# Designing a minibinder against DivK

The target is the polar-differentiation response regulator DivK from Betaproteobacteria, or possibly one domain of it. The binder is a helical minibinder of 77 residues.

Target sequence: MGRRLLLVEDDERSRRLLVDVLGYYGFEVVSVGSGEEAIEVARRSLPDAALLDIQLPGISGFEVLAALRSMQGTDRLPILAVTASVMHEERARILEAGFDAYVPKPVNIRELTELLQRLLPESGPHDRG

Starting binder: MPEYFSSKAAKSVLEWLKEPLKEAEKKLGPSDKEFRKKVREVREKFNSVDPKEVDLDMLQEGINALYIYKEKVKKQQ

Modelled complex:
């Protein structure tokens, strides 16, 4: 299997778009609309990486990160923050909290897929030609 | 280097983008004419494109246009 992604995005249209696009690139995407659901899904079966929108209704992406890191076996789980913030201080805060990378909105599909291919063990990059 | 999507994937993405882009064009007023023009151009392209010719750059244009709409609608609320 090897490339199962947990996507946490409260906007249904953005969620469905990313599921379709990332699926085309060979990722198996499990998507949820809330941080609470994300924690439940990960508790049942750890993904190979997680993409967390920082700005979630209810618990934030930072709280989801903390919960995921508290689980056994997640120290090296790639967890990416998706955010609209471009402020230098917020990017530093994201990385200091323990996210492995920052993905600005609007999401750049090429940059996101390239980043995921670098972070996932045995990930299959799309063809380079 | 263009990456073409399968007809199934392309059709799905086009269906998910068409209505939000139409709504975005309608809700962006005269004071947002630069953004409204961009959204209209992307919407018209999506309405006429053969799904077999949808590439990554076109999808990225749709994502960017939808982001503009979501930001403008949030500010109005």
């Amino acid at each position: 299997m090897g490339r199962r992604l947990l996507l946490v995005e409260d906007d249904e249209r953005s969620r469905r778009l990313l599921v379709d696009v990332l699926g085309y690139y060979g990722f198996e995407v499990v998507s949820v609309g809330s941080g609470e659901e994300a924690i439940e899904v990960a508790r049942r079966s750890l993904p190979d990486a997680a993409l967390l929108d920082i700005q979630l209704p209810g618990i934030s992406g930072f709280e989801v990160l903390a919960a995921l890191r508290s689980m056994q076996g997640t120290d090296r789980l790639p967890i990416l923050a998706v955010t609209a913030s471009v402020m230098h201080e917020e990017r530093a805060r994201i990385l200091e909290a323990g996210f492995d990378a920052y993905v600005p909105k609007p999401v750049n599909i090429r940059e996101l897929t390239e980043l995921l291919q670098r972070l996932l063990p045995e990930s299959g990059p799309h063809d380079r030609g | 280097m263009p990456e073409y999507f399968s007809s199934k994937a392309a059709k799905s993405v086009l269906e998910w983008l068409k209505e939000p882009l139409k709504e975005a064009e309608k809700k962006l007023g005269p004071s947002d004419k630069e953004f409204r023009k961009k959204v209209r151009e992307v919407r018209e392209k999506f309405n006429s494109v053969d799904p077999k010719e949808v590439d990554l750059d076109m999808l990225q244009e749709g994502i960017n246009a939808l982001y503009i709409y979501k930001e403008k609608v949030k500010k109005q609320q």

The site spans the target helix carrying R13, L17, D20 and Y24, the neighbouring D11, and the stretch from K105 to R110. The binder meets it with its N-terminal loop and its first and third helices. All structures and outcomes here come from computational prediction, and none from an assay. Each candidate is made from, and compared with, the best design so far, called the reference.

## 1. Positions 4 and 60

Applied to the starting binder, Y to M at position 4 with Q to F at position 60 is predicted to strongly disfavor binding. Binder Y4 makes a backbone hydrogen bond with target Y24, while binder Q60 hydrogen-bonds to the backbone of target V107 and I109. Phenylalanine cannot replace Q60's bonds, a plausible cause, but the candidate has no reliable placement and neither mutation is tested alone.

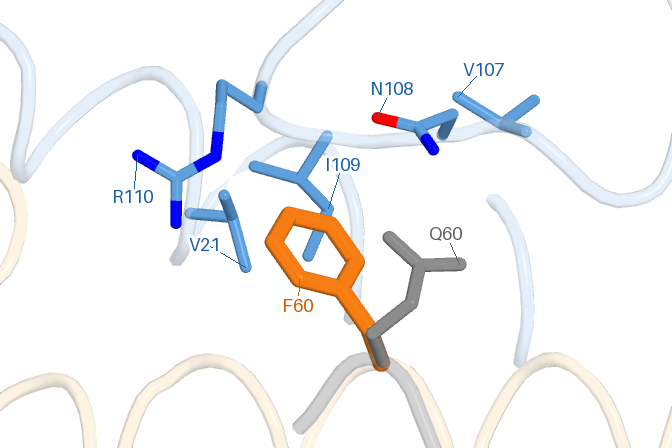
Q to F at position 60, overlaid on the earlier pose near target V107, N108 and I109, with the old side chain gray, the new one orange and target residues blue. Here and below, any dashes link polar atoms that lie close in one sampled model; only those that persist from model to model count as bonds in the text.

## 2. Positions 5 and 63

F to Y at position 5 with I to K at position 63 appears, in the model, to impair binding severely. Binder F5 rests on target Y24, and binder I63 on target L17 and I109. The candidate's position on the target is uncertain. Placing a charge against those hydrophobic residues may be the larger problem.

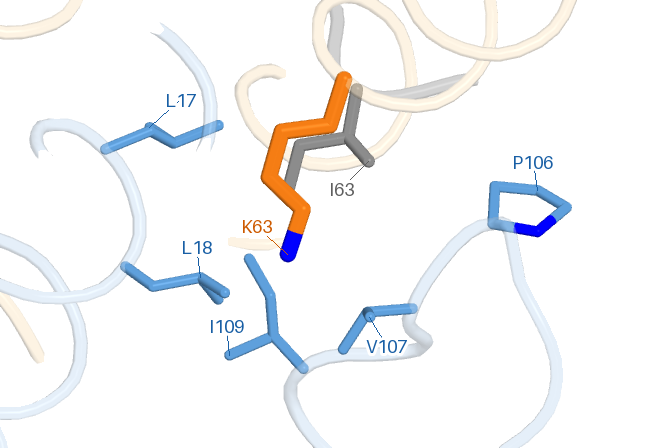
I to K at position 63, overlaid on the earlier pose near target L17 and I109.

## 3. Positions 17 and 56

With L to Q at position 17 and L to Y at position 56, interaction with the target is expected to be disfavored. Binder L17 only grazes target L17, whereas binder L56 lies against target I109 and R110. No dependable binding arrangement emerges, so either the added polarity or the added bulk could be responsible.

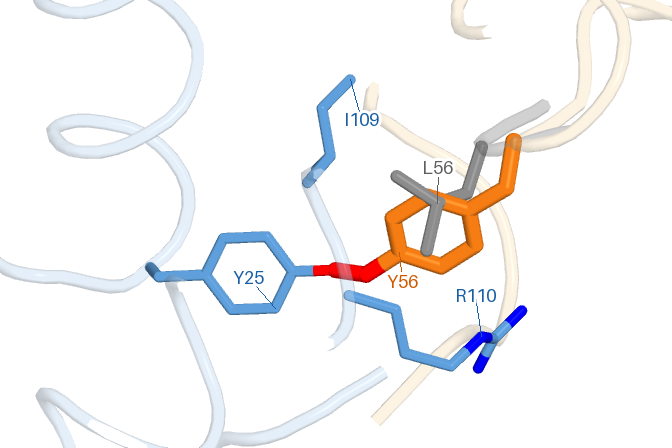
L to Y at position 56, with target Y25, I109 and R110.

## 4. Positions 57 and 70

Think of D to Y at position 57 with K to Y at position 70 as a predicted downgrade. Binder D57 forms a salt bridge with target R110, and binder K70 pairs with target D11 and hydrogen-bonds to S14. The tyrosines remove both charges and add bulk, but the candidate cannot be placed confidently enough to tell which matters.

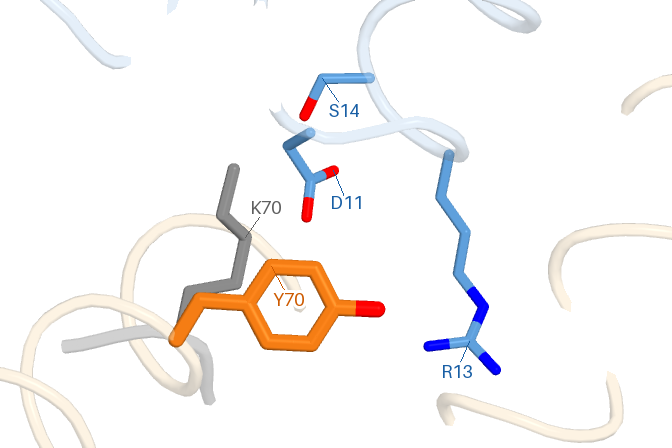
K to Y at position 70, overlaid on the earlier pose near target D11, R13 and S14.

## 5. Position 5

Applied to the reference, F to V at position 5 is predicted to be binding-neutral. Valine still lies against target Y24, suggesting that a ring is unnecessary here. Among other shifts, binder K70 loses its salt bridge to target D11 with no clear net cost. The starting binder remains the reference.

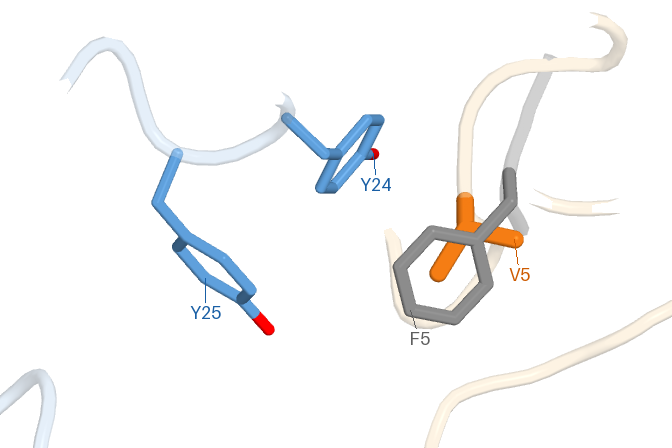
F to V at position 5, with target Y24 and Y25.

## 6. Positions 4 and 20

Y to W at position 4 with P to S at position 20 appears to have little effect on modelled binding. Binder W4 keeps the hydrogen bond to target Y24, as suits a contact made through backbone. Binder S20 only brushes target R13, where proline sits more closely. Neither mutation is kept.

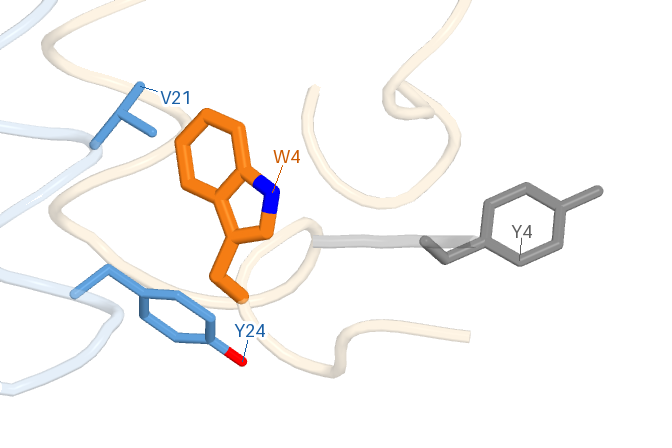
Y to W at position 4, with the old binder overlaid on the new pose near target V21 and Y24.

## 7. Positions 6 and 63

With S to N at position 6 and I to Y at position 63, interaction is expected to be favored. Binder position 6 gives up a faint contact with target Y24. Binder I63 touches target L17 and I109, while the larger tyrosine covers S14, L17, P106 and V107. Broader coverage may help, though the mutations are not separated. Both enter the reference.

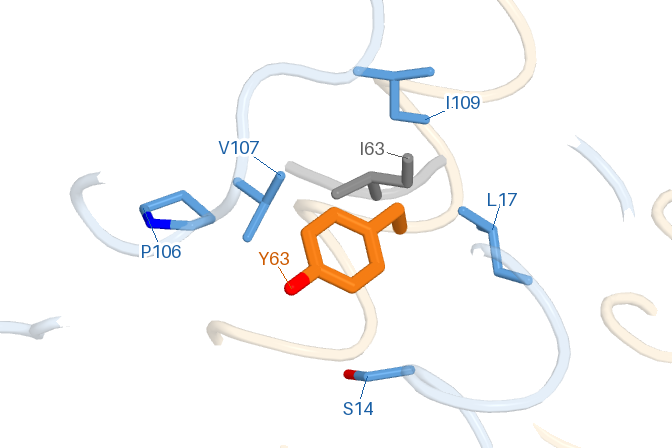
I to Y at position 63, with target S14, L17, P106, V107 and I109.

## 8. Positions 5 and 60

Think of F to L at position 5 with Q to W at position 60 as a major predicted downgrade. Binder F5 contacts target V21 and Y24, and binder Q60 bonds to the backbone of target V107 and I109. Once they are replaced, no reliable placement is found. Since position 5 tolerates valine in candidate 5, suspicion falls again on an aromatic displacing the glutamine.

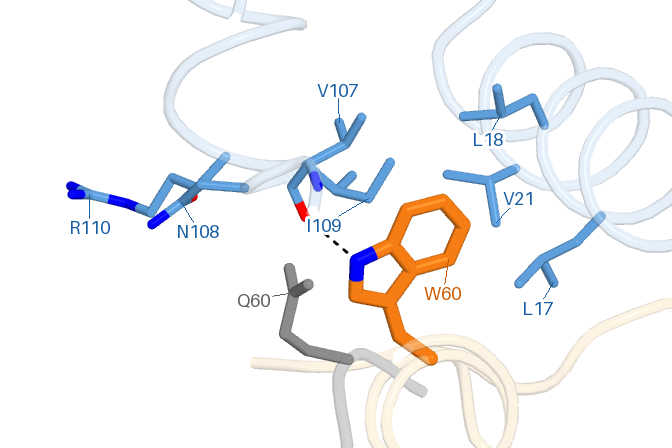
Q to W at position 60, with target residues including V107, N108 and I109.

## 9. Position 9

Applied to the reference, A to F at position 9 is predicted to favor binding. The binder's alanine scarcely reaches target D20 and Y24, whereas phenylalanine settles against D20, V21 and Y24, probably filling unused space along that helix. Binder M1 and F5 also gain contact with target Y25, and binder E23 pairs with target R13. The mutation is kept.

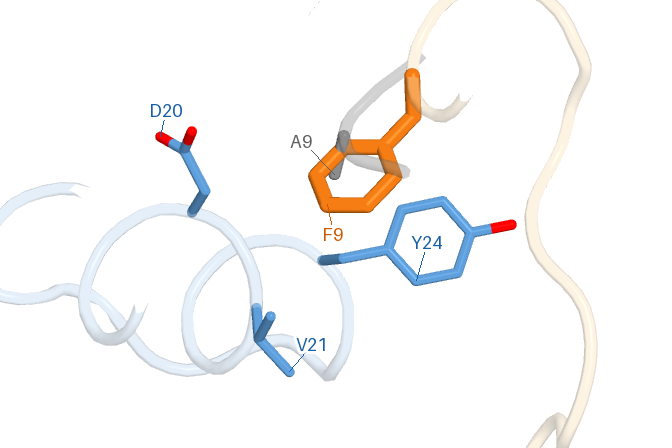
A to F at position 9, with target D20, V21 and Y24.

## 10. Position 24

A to I at position 24 appears to improve computed binding. Neither side chain touches the target consistently, and the binder loses P2's backbone hydrogen bond to target Y25 and E3's salt bridge to target R110. The contacts do not explain the gain. This candidate becomes the reference.

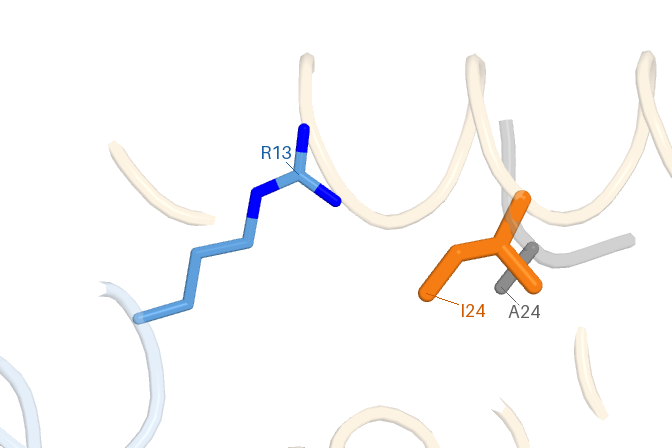
A to I at position 24, with target R13.

## 11. Positions 13 and 23

With V to A at position 13 and E to G at position 23, interaction is expected to be disfavored. Binder V13 loses its contact with target D20, and binder E23 its salt bridge with target R13. The hydrogen bond from binder W16 to target D20 also disappears. Both replacements seem too short to reach, and glycine may loosen the helix.

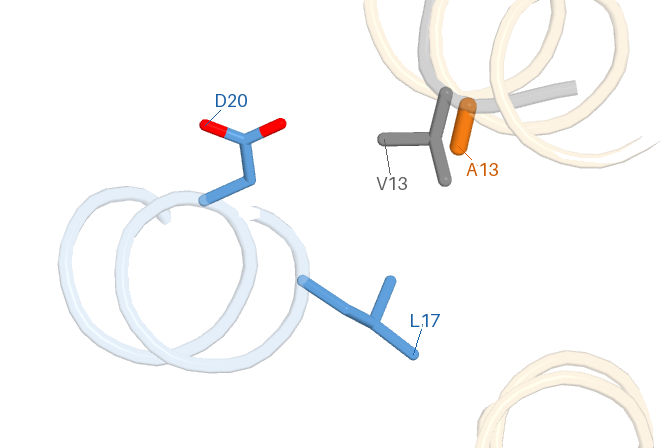
V to A at position 13, with target L17 and D20.

## 12. Positions 17 and 70

Think of L to M at position 17 with K to S at position 70 as a predicted upgrade. The binder's flexible methionine rests on target L17, which leucine only skims. Binder S70 trades lysine's salt bridges with target D10 and D11 for a hydrogen bond to D11, while binder K74 takes over pairing with D10. The binder's P2 and E3 contacts also return. Credit cannot be divided, and both mutations are carried forward.

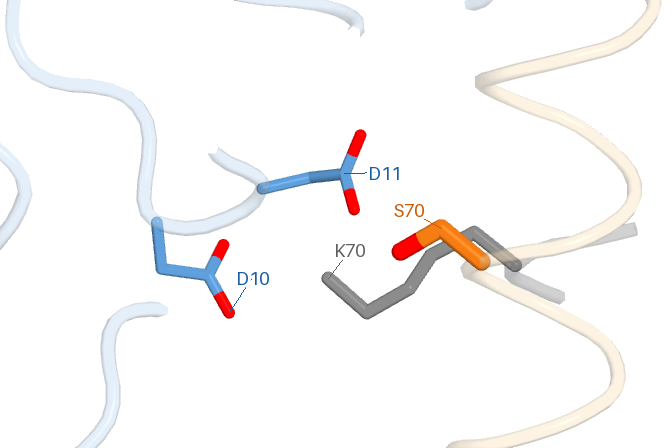
K to S at position 70, with target D10 and D11.

## 13. Position 59

Applied to the reference, L to I at position 59 is predicted to be binding-neutral. The binder's leucine lightly touches target L17, V21 and I109, and isoleucine sits more firmly on L17 alone. The exchange seems to redistribute hydrophobic contact, and the reference is unchanged.

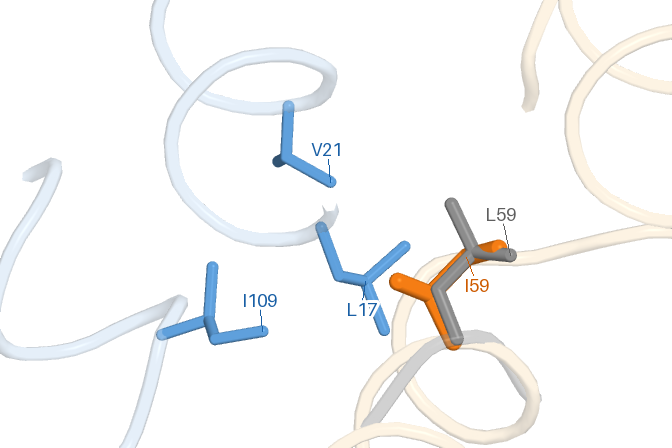
L to I at position 59, with target L17, V21 and I109.

## 14. Positions 9 and 16

F to L at position 9 with W to F at position 16 appears to impair modelled binding greatly. Binder L9 keeps target Y24 but loses D20 and V21. Binder F16 still covers target R16 and L17 and adds R13, but lacks tryptophan's ring NH for hydrogen bonding to D20. Binder M1 also loses target Y25, R110 and T113. Either smaller side chain could contribute to the drop.

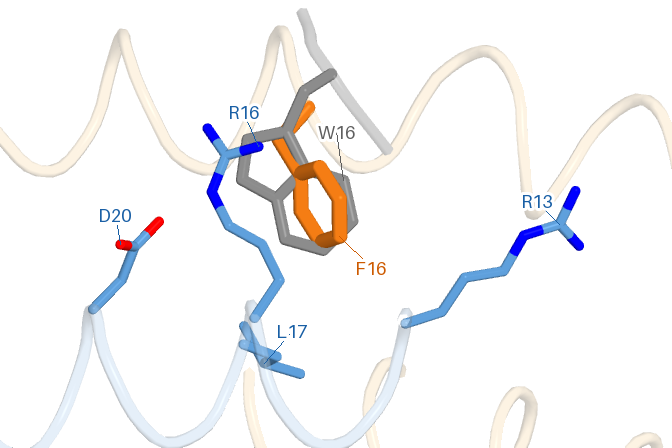
W to F at position 16, with target R13, R16, L17 and D20.

## 15. Position 56

With L to V at position 56, interaction is expected to be essentially unaffected. The binder's valine keeps target I109 but no longer reaches R110, and the P2 and E3 bonds lapse again. A smaller hydrophobic residue seems sufficient, though the reference keeps leucine.

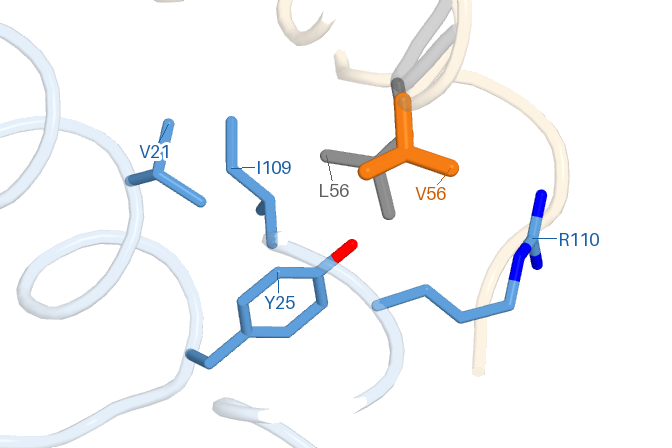
L to V at position 56, with target V21, Y25, I109 and R110.

## 16. Positions 59 and 67

Think of L to I at position 59 with Y to Q at position 67 as a predicted upgrade. Binder I59 again rests on target L17. Binder Q67 keeps tyrosine's contacts with target K105 and P106 and adds a hydrogen bond to the V107 backbone, while binder S70 loses its bond to target D11. Because I59 alone is neutral on the same reference, the glutamine probably drives the gain, perhaps helped by I59. Both are kept.

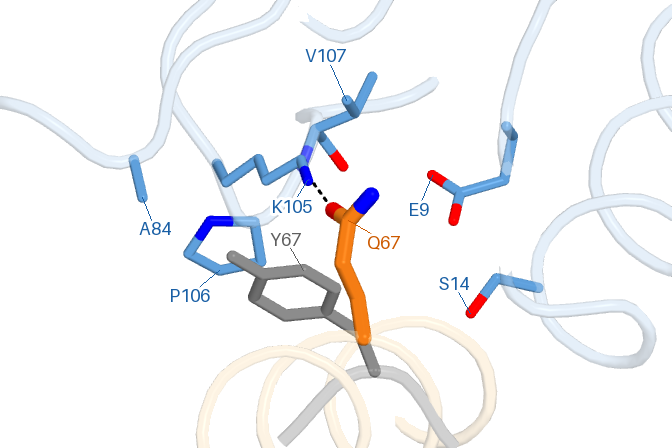
Y to Q at position 67, with target residues including K105, P106 and V107.

## 17. Position 57

Applied to the reference, D to N at position 57 is predicted to be binding-neutral. The binder's salt bridge to target R110 fades to a light touch, so that charge pair seems to contribute little. The reference keeps aspartate.

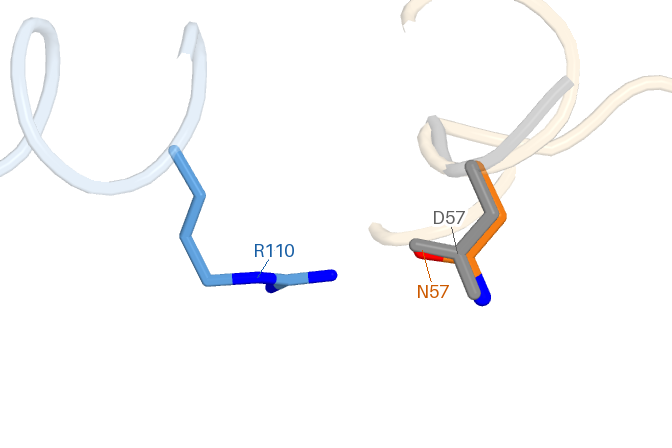
D to N at position 57, with target R110.

## 18. Position 63

Y to I at position 63 appears to have little effect on computed binding. Restoring the binder's original isoleucine retains target L17 and I109 but gives up S14, L18 and V107. The ring's wider reach seems dispensable in this background, which cautions against crediting it alone for candidate 7. Tyrosine stays in the reference.

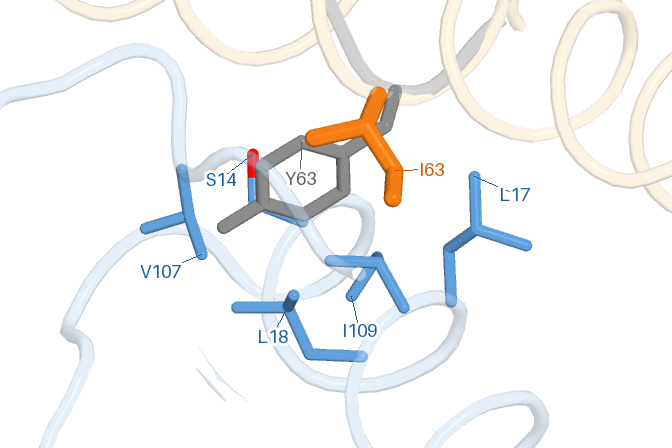
Y to I at position 63, with target S14, L17, L18, V107 and I109.

## 19. Positions 20 and 24

With P to I at position 20 and I to S at position 24, interaction is expected to be strongly disfavored. Binder I20 contacts target R13 as proline does, while binder S24 loses only a faint touch there. Binder W16's bond to target D20 and binder I68's contact with target P106 also vanish. The mutated positions' own contacts explain little, so a change in the binder's shape is possible.

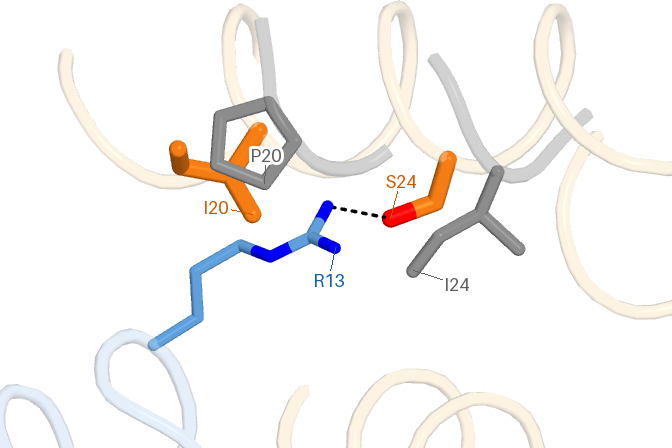
P to I at position 20 and I to S at position 24, with target R13.

## What the predictions favor

The best design is candidate 16, with a confidently modelled interface and predicted binding far better than the start. It differs from the start at N6, F9, M17, I24, I59, Y63, Q67 and S70.

Final binder: MPEYFNSKFAKSVLEWMKEPLKEIEKKLGPSDKEFRKKVREVREKFNSVDPKEVDLDMIQEGYNALQIYSEKVKKQQ

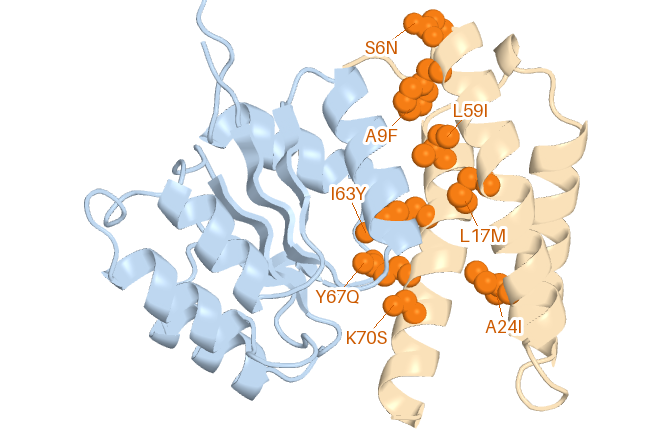
The final complex, with the target pale blue, the binder pale orange and side chains that differ from the start as orange spheres.

The predictions favor hydrophobic cover along the target helix. Binder position 9 suits phenylalanine against target D20, V21 and Y24, and binder W16 combines cover of target L17 with a hydrogen bond to D20. Binder positions 13, 17, 59 and 63 gather around target L17, with either isoleucine or tyrosine serving at 63. Isoleucine is also preferred to alanine at binder position 24, for reasons the contacts leave open.

The target's backbone at V107 and I109 appears to want polar partners, supplied by glutamines at binder positions 60 and 67. Salt bridges from binder positions 57 and 70 seem replaceable, and positions 5 and 56 tolerate valine.

The models discourage aromatics at binder position 60, lysine at 63, and tyrosines at 56, 57 and 70. They also discourage shrinking binder positions 9 and 16, trimming 13 and 23, and combining I20 with S24. These warnings all come from paired mutations, so blame on any single position remains an inference.